User: One lysine on this target is touched by acidic, polar and aromatic side chains from a single nanobody, which makes it a good place to start learning. The target is the DUF2116 family Zn-ribbon domain-containing protein from Bacteroidota. Residues are counted straight along each chain.
Target sequence: MQTLVEKRCRECNKKLIGRADKKFCSDQCRTSFNNKLNSDENNYVRNVNNILRRNRRILKELNKTGKSKVSRERLNEKGFDFLYHTSSYKTKEGSLYYYCYEQGYLPVENNYYLLVVRKEYP
Starting nanobody: EVQLQESGGGLVQAGGSLRLSCAASGSIDDIMSMGWYRQAPGKQREVVAVIYIFDYTAYVDSVKGRFTISRDNAKNTVYLQMNSLKPEDTAVYYCNVDHLGMGMGDEWGKGTLVTVSS

Backbone model:
């Protein structure tokens, strides 16, 4: 024997017996491990997507004409989450436009935002 | 594409005034801002003033209170009123447009020379 390597089930941590590439002691442990992993990943993605969808809905509600001016306070009152956007664009003068999908917002003076809608998705 | 035509440059004494004009034509529906940039000999092109939709404006600090950017929407023309000119304002002034969020390959004018003598 060159080396003894103790291998353990990824789910229950019991000692594995059998093939060197075995990762689970049973089909039950394999299924449980995969279900937990998929559930956690789906919840994270779903939660972020919900924030982005809510942000998009707020911007669309406040910008029915396609070009609007709103205060930061108005966005806060609607529950807008400034931490989440799908993309940004830096202008030549150094300002940042933010987008939640097609709904854009640009900070301007006196705590106002310009709301715009881009016609072409990336 | 957008075509830009600048005018209004020239020679002026320090303390004097000039008004630059930039007329835009062509595919102008998606223009979200228009602006003036300048490039002095041996220096990089820098922003001077930008005007956005709803007439929000931005200026570089060195021109605040002296320069005013404005727009005539009926003529698709942007203006730069330059008052209290200084020799350090000497540069070629360029007009530019930006298509919000999709402005790669932004259209530039050919430039107009402003010379401010002491």
């Amino acid at each position: 024997m060159q080396t003894l390597v103790e291998k353990r089930c990824r789910e229950c941590n019991k000692k594995l017996i059998g093939r060197a590439d075995k990762k689970f002691c049973s089909d039950q442990c394999r299924t449980s491990f995969n279900n937990k992993l998929n559930s956690d990943e789906n919840n994270y993605v779903r939660n972020v997507n919900n924030i982005l969808r809510r942000n998009r809905r707020i911007l669309k509600e406040l910008n029915k004409t396609g070009k609007s001016k709103v205060s930061r306070e108005r966005l806060n009152e609607k529950g807008f989450d400034f931490l989440y956007h799908t993309s940004s664009y830096k202008t030549k003068e150094g300002s940042l436009y933010y987008y939640c999908y097609e709904q854009g917002y640009l900070p301007v003076e006196n705590n106002y935002y310009l709301l715009v809608v881009r016609k072409e998705y990336p | 594409e957008v075509q830009l035509q600048e005018s209004g440059g020239g020679l002026v004494q320090a303390g004097g005034s000039l008004r630059l004009s930039c007329a835009a034509s062509g595919s102008i529906d998606d223009i979200m801002s228009m602006g003036w940039y300048r490039q002095a000999p041996g220096k990089q092109r820098e922003v001077v003033a930008v005007i956005y939709i709803f007439d929000y404006t931005a200026y570089v600090d060195s021109v605040k209170g002296r320069f005013t950017i404005s727009r005539d929407n009926a003529k698709n023309t942007v203006y730069l009123q330059m008052n209290s000119l200084k020799p350090e304002d000497t540069a070629v002034y360029y007009c530019n447009v930006d298509h919000l969020g999709m402005g790669m390959g932004d259209e530039w004018g050919k430039g107009t020379l402003v010379t401010v003598s002491s």
Which lysine is it, and what else holds the starting design in place?

Model: It is the target's Lys92. The binder's Asp98 and Asp106, both in CDR3, form salt bridges with it, Asn96 hydrogen-bonds to it, and framework Tyr37 and Trp108 pack against it. In CDR2, the binder's Tyr52 hydrogen-bonds to target Glu93, while Phe54 and Tyr56 lie over a patch that includes target Leu114. In CDR1, Asp30 pairs with target Lys119. No binding has been measured here: the structures and the outcomes are all computed.

User: Take methionine 32 to leucine in CDR1 with leucine 100 to alanine in CDR3. Met32 packs on target Lys67, and Leu100 on target Tyr97. What would you expect?

Model: Expect much weaker binding, probably. The starting design remains the running best. The model finds no reliable placement for either new side chain, so the contacts can't say which edit matters.

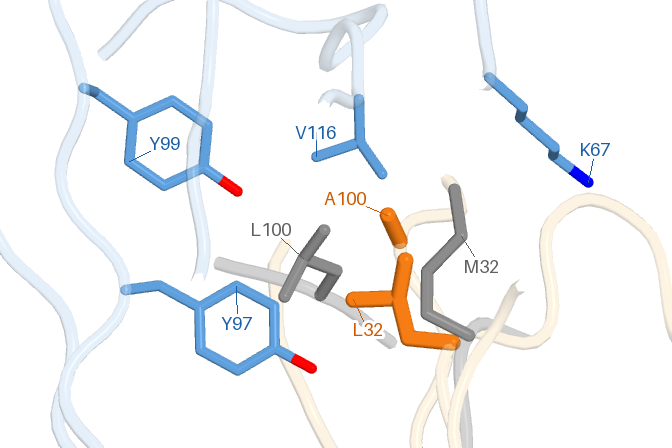
Methionine 32 to leucine and leucine 100 to alanine, laid onto the earlier design's pose, with old side chains gray, new ones orange and target residues such as Lys67 and Tyr97 blue. Dashes in these pictures mark polar contacts in a single prediction; the text goes by what most predictions agree on, which may be fewer bonds.

User: Next, two more CDR3 edits: glycine 101 to serine and methionine 104 to phenylalanine. Gly101 only grazes target Tyr89 and Tyr99, and Met104 has no lasting contact. Do they impair binding?

Model: No, predicted binding improves, and this design becomes the running best. Ser101 packs on target Arg118, and its side chain hydrogen-bonds to the backbone of Lys119. Phe104 packs on target Glu120. Serine's hydroxyl probably helps, since glycine has no side chain to offer. Elsewhere, Leu100 now reaches target Lys67, while Met32 leaves it.

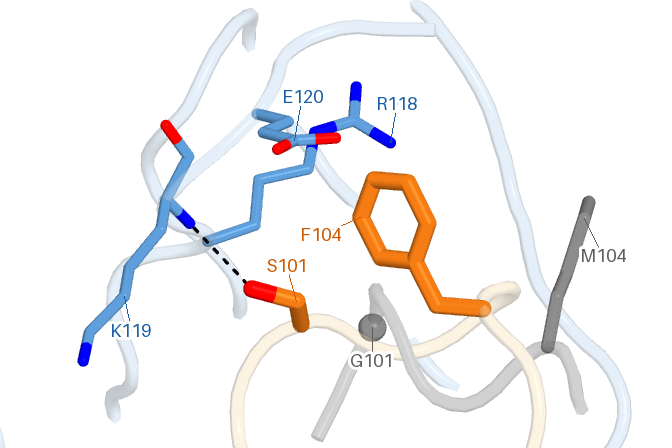
Glycine 101 to serine and methionine 104 to phenylalanine near target Arg118, Lys119 and Glu120, with the old binder laid onto the new pose.

User: Now methionine 32 to leucine again, this time with aspartate 98 to glutamate in CDR3. Met32 currently packs on target Leu106 and Val116, and Asp98 holds a salt bridge with Lys92. Help or hurt?

Model: Hurt, by the prediction, so the running best stands. Neither new residue is placed with confidence. Glutamate keeps the negative charge and leucine stays greasy, so simple chemistry doesn't account for the loss.

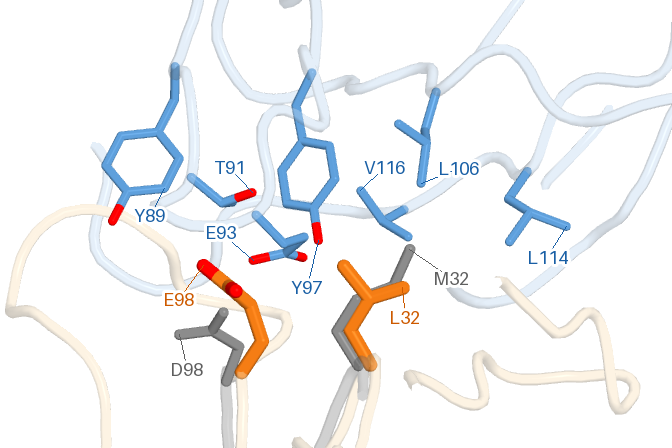
Methionine 32 to leucine and aspartate 98 to glutamate, with target residues including Tyr89, Tyr97 and Val116.

User: What would you expect from alanine 58 to lysine in CDR2 plus methionine 102 to tryptophan in CDR3? Ala58 makes no steady contact. Met102 packs on target Tyr97 and hydrogen-bonds to Tyr99 through its backbone.

Model: Expect stronger binding, probably; both edits carry forward in a new running best. Lys58's side chain hydrogen-bonds to the backbone of target Glu93, and Trp102 packs on Arg118. A positive side chain plausibly suits the surroundings of acidic Glu93. Around them, Tyr37 gains a hydrogen bond to Glu93, Tyr52 gains one to Ser95, and Ile53 packs on Leu114. Tyr56 gives up Glu109 and Leu100 gives up Lys67.

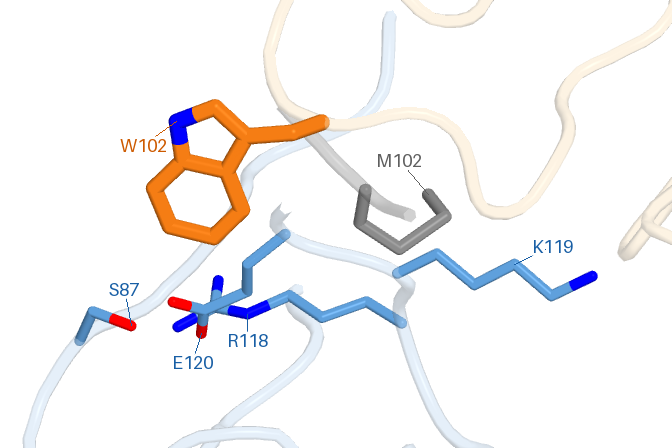
Methionine 102 to tryptophan near target Ser87, Arg118, Lys119 and Glu120, with the old binder laid onto the new pose.

User: Three edits together: aspartate 29 to glutamate in CDR1, isoleucine 53 to valine in CDR2 and aspartate 98 to threonine in CDR3. Asp29 hydrogen-bonds to target Lys67 through its backbone, Ile53 packs on Lys67 and Leu114, and Asp98 now hydrogen-bonds to Tyr89. Is binding impaired?

Model: Yes, and severely, according to the prediction; none of the three is kept. No trustworthy new contacts emerge. Threonine removes a negative charge from the region of target Lys92, which may contribute, but the edits can't be separated.

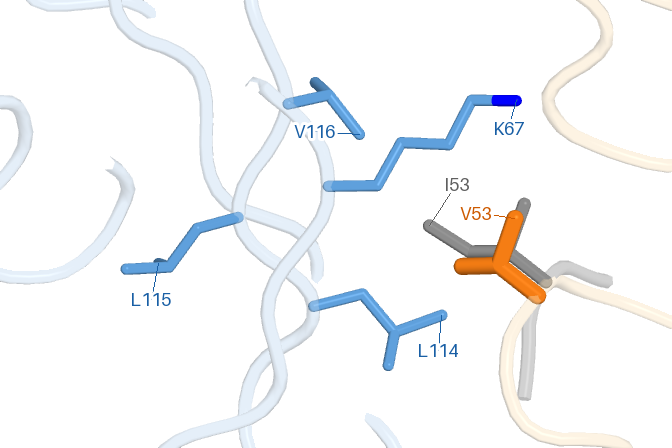
Isoleucine 53 to valine beside target Lys67, Leu114, Leu115 and Val116.

User: Would tyrosine 56 to asparagine in CDR2, with leucine 100 to phenylalanine in CDR3, help or hurt? Tyr56 packs on target Lys69, Val108 and Leu114; Leu100 packs on Val116.

Model: Hurt, with a large predicted loss, and the running best is unchanged. Asn56 hydrogen-bonds to target Lys69 but packs only on Val108. Phe100 covers Lys67, Val116 and Val117. Tyr52 picks up Leu114 as Ile53 lets it go. Asparagine is smaller and more polar than tyrosine, so it probably covers this patch less well.

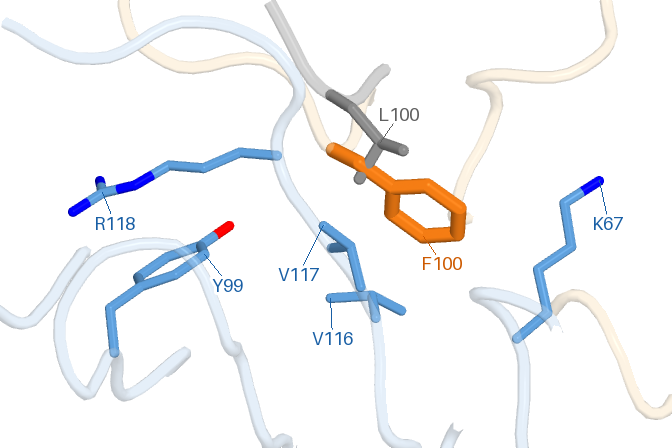
Leucine 100 to phenylalanine near target Lys67, Tyr99, Val116, Val117 and Arg118.

User: Consider isoleucine 53 to glutamine in CDR2 and tryptophan 102 to tyrosine in CDR3. Ile53 sits on target Lys67 and Leu114, and Trp102 on Arg118. What is likely?

Model: Expect far weaker binding, likely. The running best keeps Ile53 and Trp102. The new side chains have no dependable position. Polar glutamine may be a poorer partner for greasy Leu114, though the tyrosine edit could equally be to blame.

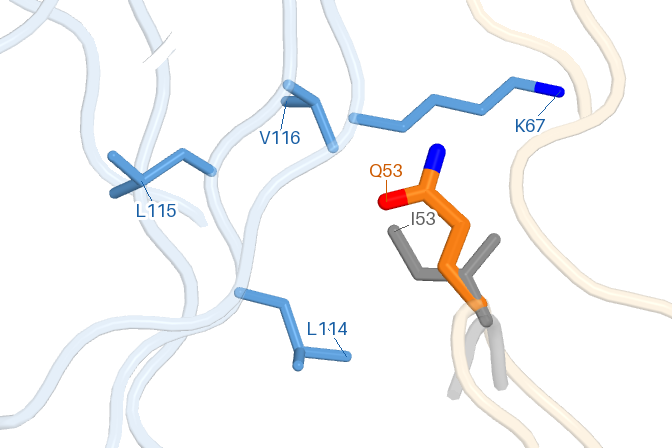
Isoleucine 53 to glutamine beside target Lys67, Leu114, Leu115 and Val116.

User: Does this trio impair binding: aspartate 29 to isoleucine, lysine 58 to tyrosine and tryptophan 102 to glutamine? Asp29's backbone hydrogen-bonds to target Lys67, Lys58's side chain reaches the backbone of Glu93, and Trp102 packs on Arg118.

Model: Yes, the predicted drop is large, and the running best holds. None of the replacements is modelled confidently. Losing lysine's positive charge near Glu93 is one plausible cost among three edits.

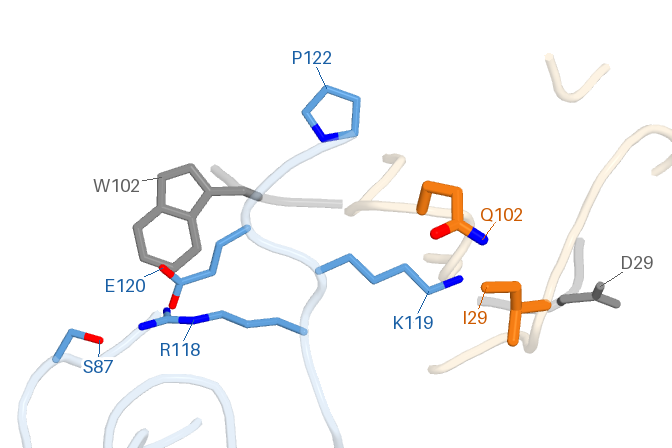
Aspartate 29 to isoleucine and tryptophan 102 to glutamine, laid onto the earlier design's pose, with target residues including Arg118, Lys119 and Glu120.

User: How about two CDR2 edits, tyrosine 56 to arginine and lysine 58 to glutamine? Tyr56 packs on target Lys69, Val108 and Leu114, while Lys58 hydrogen-bonds to the backbone of Glu93. Help or hurt?

Model: Hurt, and badly, by the prediction; both edits are dropped. The model offers no firm pose for either. Arginine would bring a second positive charge towards target Lys69, a likely source of repulsion.

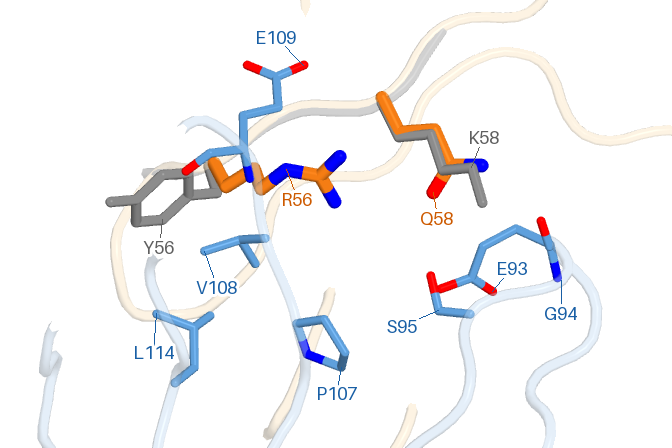
Tyrosine 56 to arginine and lysine 58 to glutamine, laid onto the earlier design's pose, with target residues including Glu93, Val108, Glu109 and Leu114.

User: Then another edit at the same spot: tyrosine 56 to histidine, with aspartate 29 to serine in CDR1. The old contacts are as before: Tyr56 on target Lys69, Val108 and Leu114, and Asp29's backbone on Lys67. What would you expect?

Model: Expect much weaker binding, probably, with the running best unchanged. Yet Ser29 keeps the backbone hydrogen bond to target Lys67, and His56 hydrogen-bonds to Lys69 and Glu109 while packing on Val108 and Leu114. These contacts don't explain the loss.

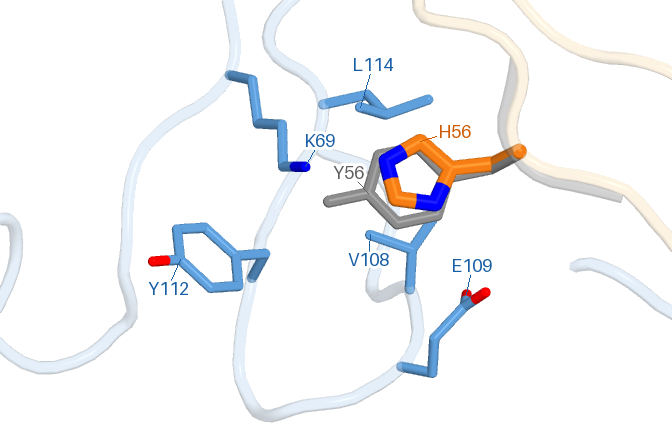
Tyrosine 56 to histidine among target Lys69, Val108, Glu109, Tyr112 and Leu114.

User: Does changing aspartate 29 to tyrosine, together with aspartate 106 to asparagine in CDR3, impair binding? Asp29 has its backbone bond to target Lys67, and Asp106 its salt bridge with Lys92.

Model: Yes, predicted binding falls a long way, and neither edit is adopted. Neither residue settles into a clear position. Asparagine has no charge to pair with Lys92, which may matter, but the tyrosine arrived alongside it.

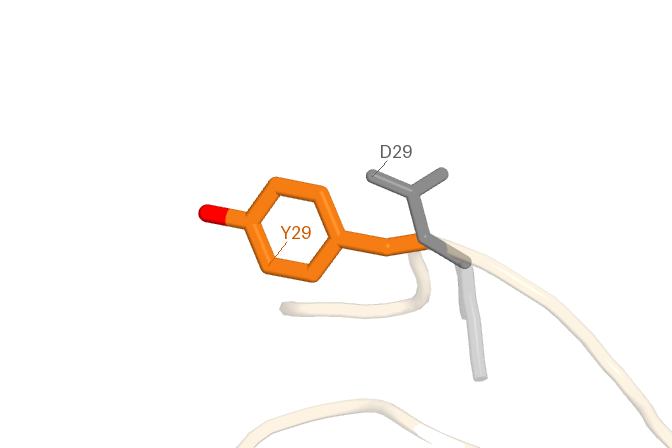
Aspartate 29 to tyrosine, laid onto the earlier design's pose, with no target residue close enough to be drawn.

User: Would tyrosine 52 to histidine in CDR2 and leucine 100 to phenylalanine help? Tyr52 hydrogen-bonds to target Glu93 and Ser95 and packs on Leu106; Leu100 packs on Val116.

Model: They hurt, by the prediction, and the running best remains. His52 hydrogen-bonds to target Glu93 and Tyr97 and packs on Tyr97. Phe100 moves to Arg118. Asp29 loses its bond to Lys67, Tyr37 its bond to Glu93, and Tyr56 its packing on Lys69. Histidine's smaller ring may explain the lost contact with Leu106.

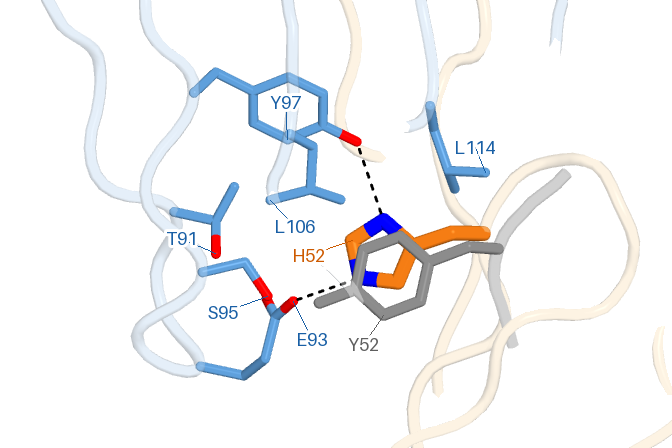
Tyrosine 52 to histidine among target residues including Glu93, Ser95, Tyr97 and Leu106.

User: Another trio: isoleucine 53 to proline, aspartate 98 to glutamate and leucine 100 to alanine. Ile53 packs on target Lys67 and Leu114, Asp98 hydrogen-bonds to Tyr89, and Leu100 packs on Val116. What now?

Model: Expect much stronger binding, probably; all three edits enter the running best. Pro53 packs on target Val116 and Ala100 on Arg118. Glu98 keeps its bond to Tyr89, packs on Tyr89, Thr91 and Lys92, and hydrogen-bonds through its side chain to Lys92's backbone. Asp30 trades its Lys119 salt bridge for packing on Arg118 and side-chain bonds to the backbones of Lys119 and Glu120. Asp29's bond to Lys67 and Tyr37's to Glu93 disappear. Glutamate's extra length, with the charge kept, may help, but the trio can't be divided.

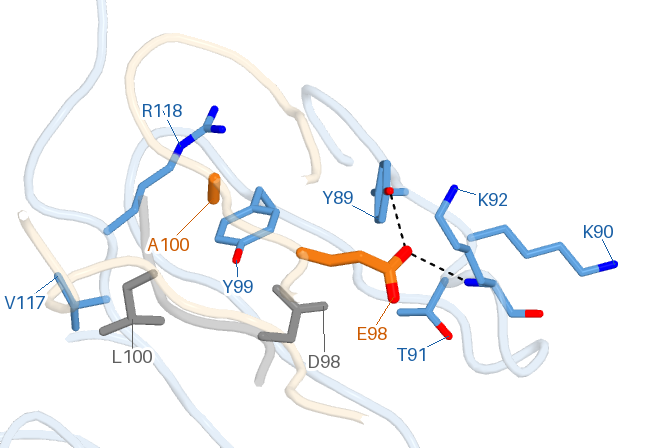
Aspartate 98 to glutamate and leucine 100 to alanine, with target residues including Tyr89, Lys92 and Arg118.

User: Does aspartate 29 to serine with phenylalanine 104 to glycine impair this design? Asp29 now packs on target Lys119, and Phe104 on Ser87, Tyr89 and Tyr99.

Model: Yes, predicted binding is impaired, so the running best is kept. Ser29 has no steady contact and Gly104 merely brushes target Tyr89. Tyr56 loses its hydrogen bond to Glu109, Asn96 its packing on Lys92, and Glu98 its packing on Tyr89. Glycine has no side chain to cover the tyrosines, a likely part of the cost.

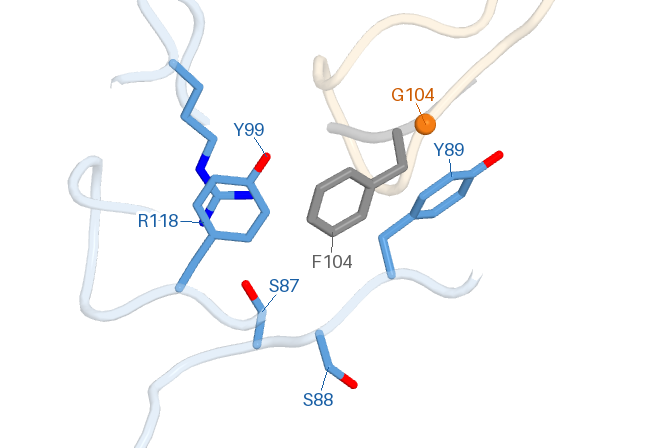
Phenylalanine 104 to glycine near target Ser87, Ser88, Tyr89, Tyr99 and Arg118.

User: Tyrosine 52 to glutamine, with glycine 103 to arginine in CDR3: help or hurt? Tyr52 hydrogen-bonds to target Thr91, Glu93 and Ser95 and packs on Thr91, Ser95, Tyr97 and Leu106. Gly103 just grazes Arg118.

Model: Hurt, with a large predicted loss; neither edit survives. Gln52 keeps only a hydrogen bond to target Ser95, and Arg103 makes slight contact with Glu120 and Tyr121. Pro53 gains Leu114 and Tyr56 gains Lys69, but Asp30 loses Arg118 and the backbone of Glu120, and Met32 its backbone bond to Tyr97. The missing aromatic ring at 52 probably matters.

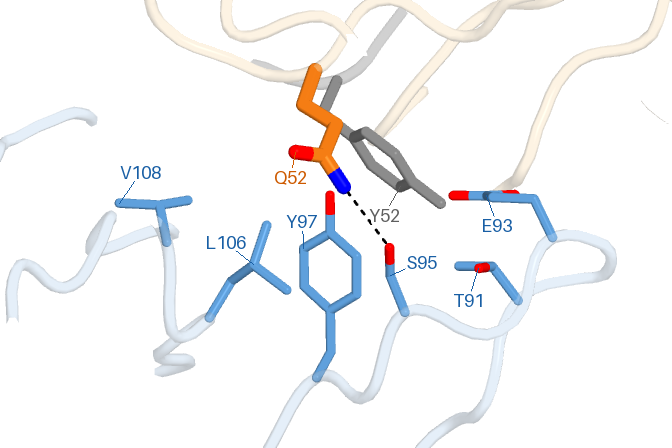
Tyrosine 52 to glutamine among target residues including Thr91, Glu93, Ser95, Tyr97 and Leu106.

User: What would you expect from methionine 32 to tryptophan and phenylalanine 104 to valine? Met32 packs on target Tyr89 and Tyr97, with a backbone hydrogen bond to Tyr97. Phe104 covers Ser87, Tyr89 and Tyr99.

Model: Expect far weaker binding, likely, and no change to the running best. The model can't place either side chain with confidence. Valine is small and not aromatic, so it may cover the tyrosines poorly, but tryptophan's bulk at 32 is just as open to suspicion.

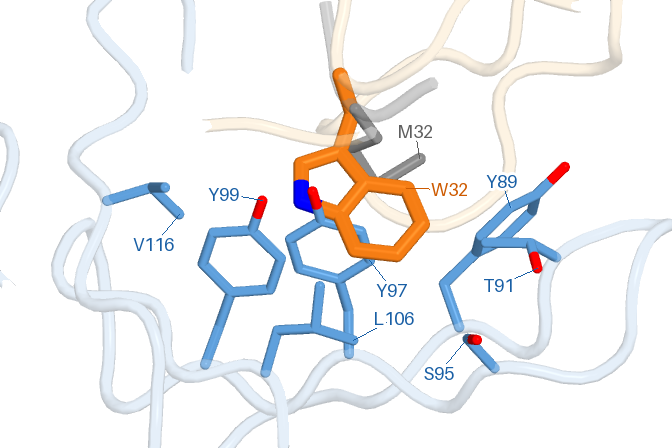
Methionine 32 to tryptophan, laid onto the earlier design's pose, with target residues including Tyr89, Tyr97 and Leu106.

User: And larger rings at two sites, proline 53 to phenylalanine and phenylalanine 104 to tryptophan? Pro53 packs on target Val116, and Phe104 on Ser87, Tyr89 and Tyr99. Is binding impaired?

Model: Yes, strongly, by the prediction, and the running best stays. Phe53 packs on target Lys67, Leu114 and Val116; Trp104 packs on Tyr89 and Arg118. Ile31 gains a backbone bond to Lys67, Tyr52 packs on Glu93, and Ala100 bonds backbone to backbone with Lys119. But Asp30 loses Arg118 and its bonds to the backbones of Lys119 and Glu120. The added bulk may disturb that fit.

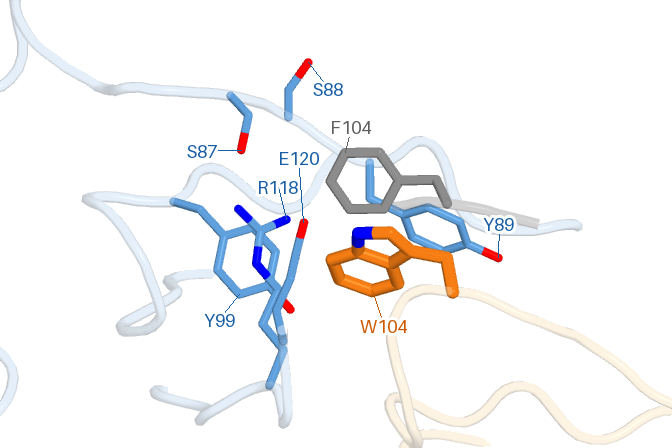
Phenylalanine 104 to tryptophan near target residues including Ser87, Tyr89, Tyr99 and Arg118.

User: Which design is the overall best, then?

Model: The best is the design that gained Pro53, Glu98 and Ala100, on top of Ser101, Phe104, Lys58 and Trp102. Its predicted binding is far stronger than the starting design's.
Final nanobody: EVQLQESGGGLVQAGGSLRLSCAASGSIDDIMSMGWYRQAPGKQREVVAVIYPFDYTKYVDSVKGRFTISRDNAKNTVYLQMNSLKPEDTAVYYCNVEHASWGFGDEWGKGTLVTVSS

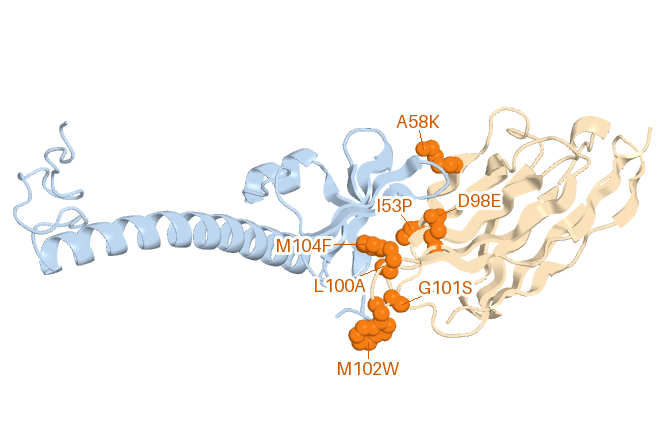
The whole final complex, target pale blue and binder pale orange, with the side chains that differ from the start as orange spheres.

User: And what does this target want from a binder?

Model: No edit was tried alone, so these lessons are what the predictions favor, not proof. Around target Lys92, they favor acids: Glu98 and Asp106 in the binder, with Tyr37, Asn96 and Trp108 alongside. Beside target Glu93, they favor a lysine at 58; tyrosine and glutamine there both came with large losses. Keep tyrosines at 52 and 56, since every replacement tried appeared in a losing design, even histidine at 56 with its good-looking contacts.

At 104, phenylalanine seems the right size for target Tyr89 and Tyr99: glycine, valine and tryptophan all accompanied losses. Trp102, which in the final design meets target Glu120, Tyr121 and Pro122, looks better kept than swapped for tyrosine or glutamine. Compact Pro53 and Ala100 suit the final design, whereas phenylalanine at either position came with a loss. Ala100 and Glu98 each lost earlier beside leucine 32, so Met32 is best left alone, though the surrounding design had also changed by the time they succeeded. Changes at Asp29 never appeared in a winning design, but its own role stays unclear. Above all, avoid removing acids near Lys92, putting positive charge at 56 near Lys69, or assuming that a bigger ring or an extra contact will bring stronger predicted binding.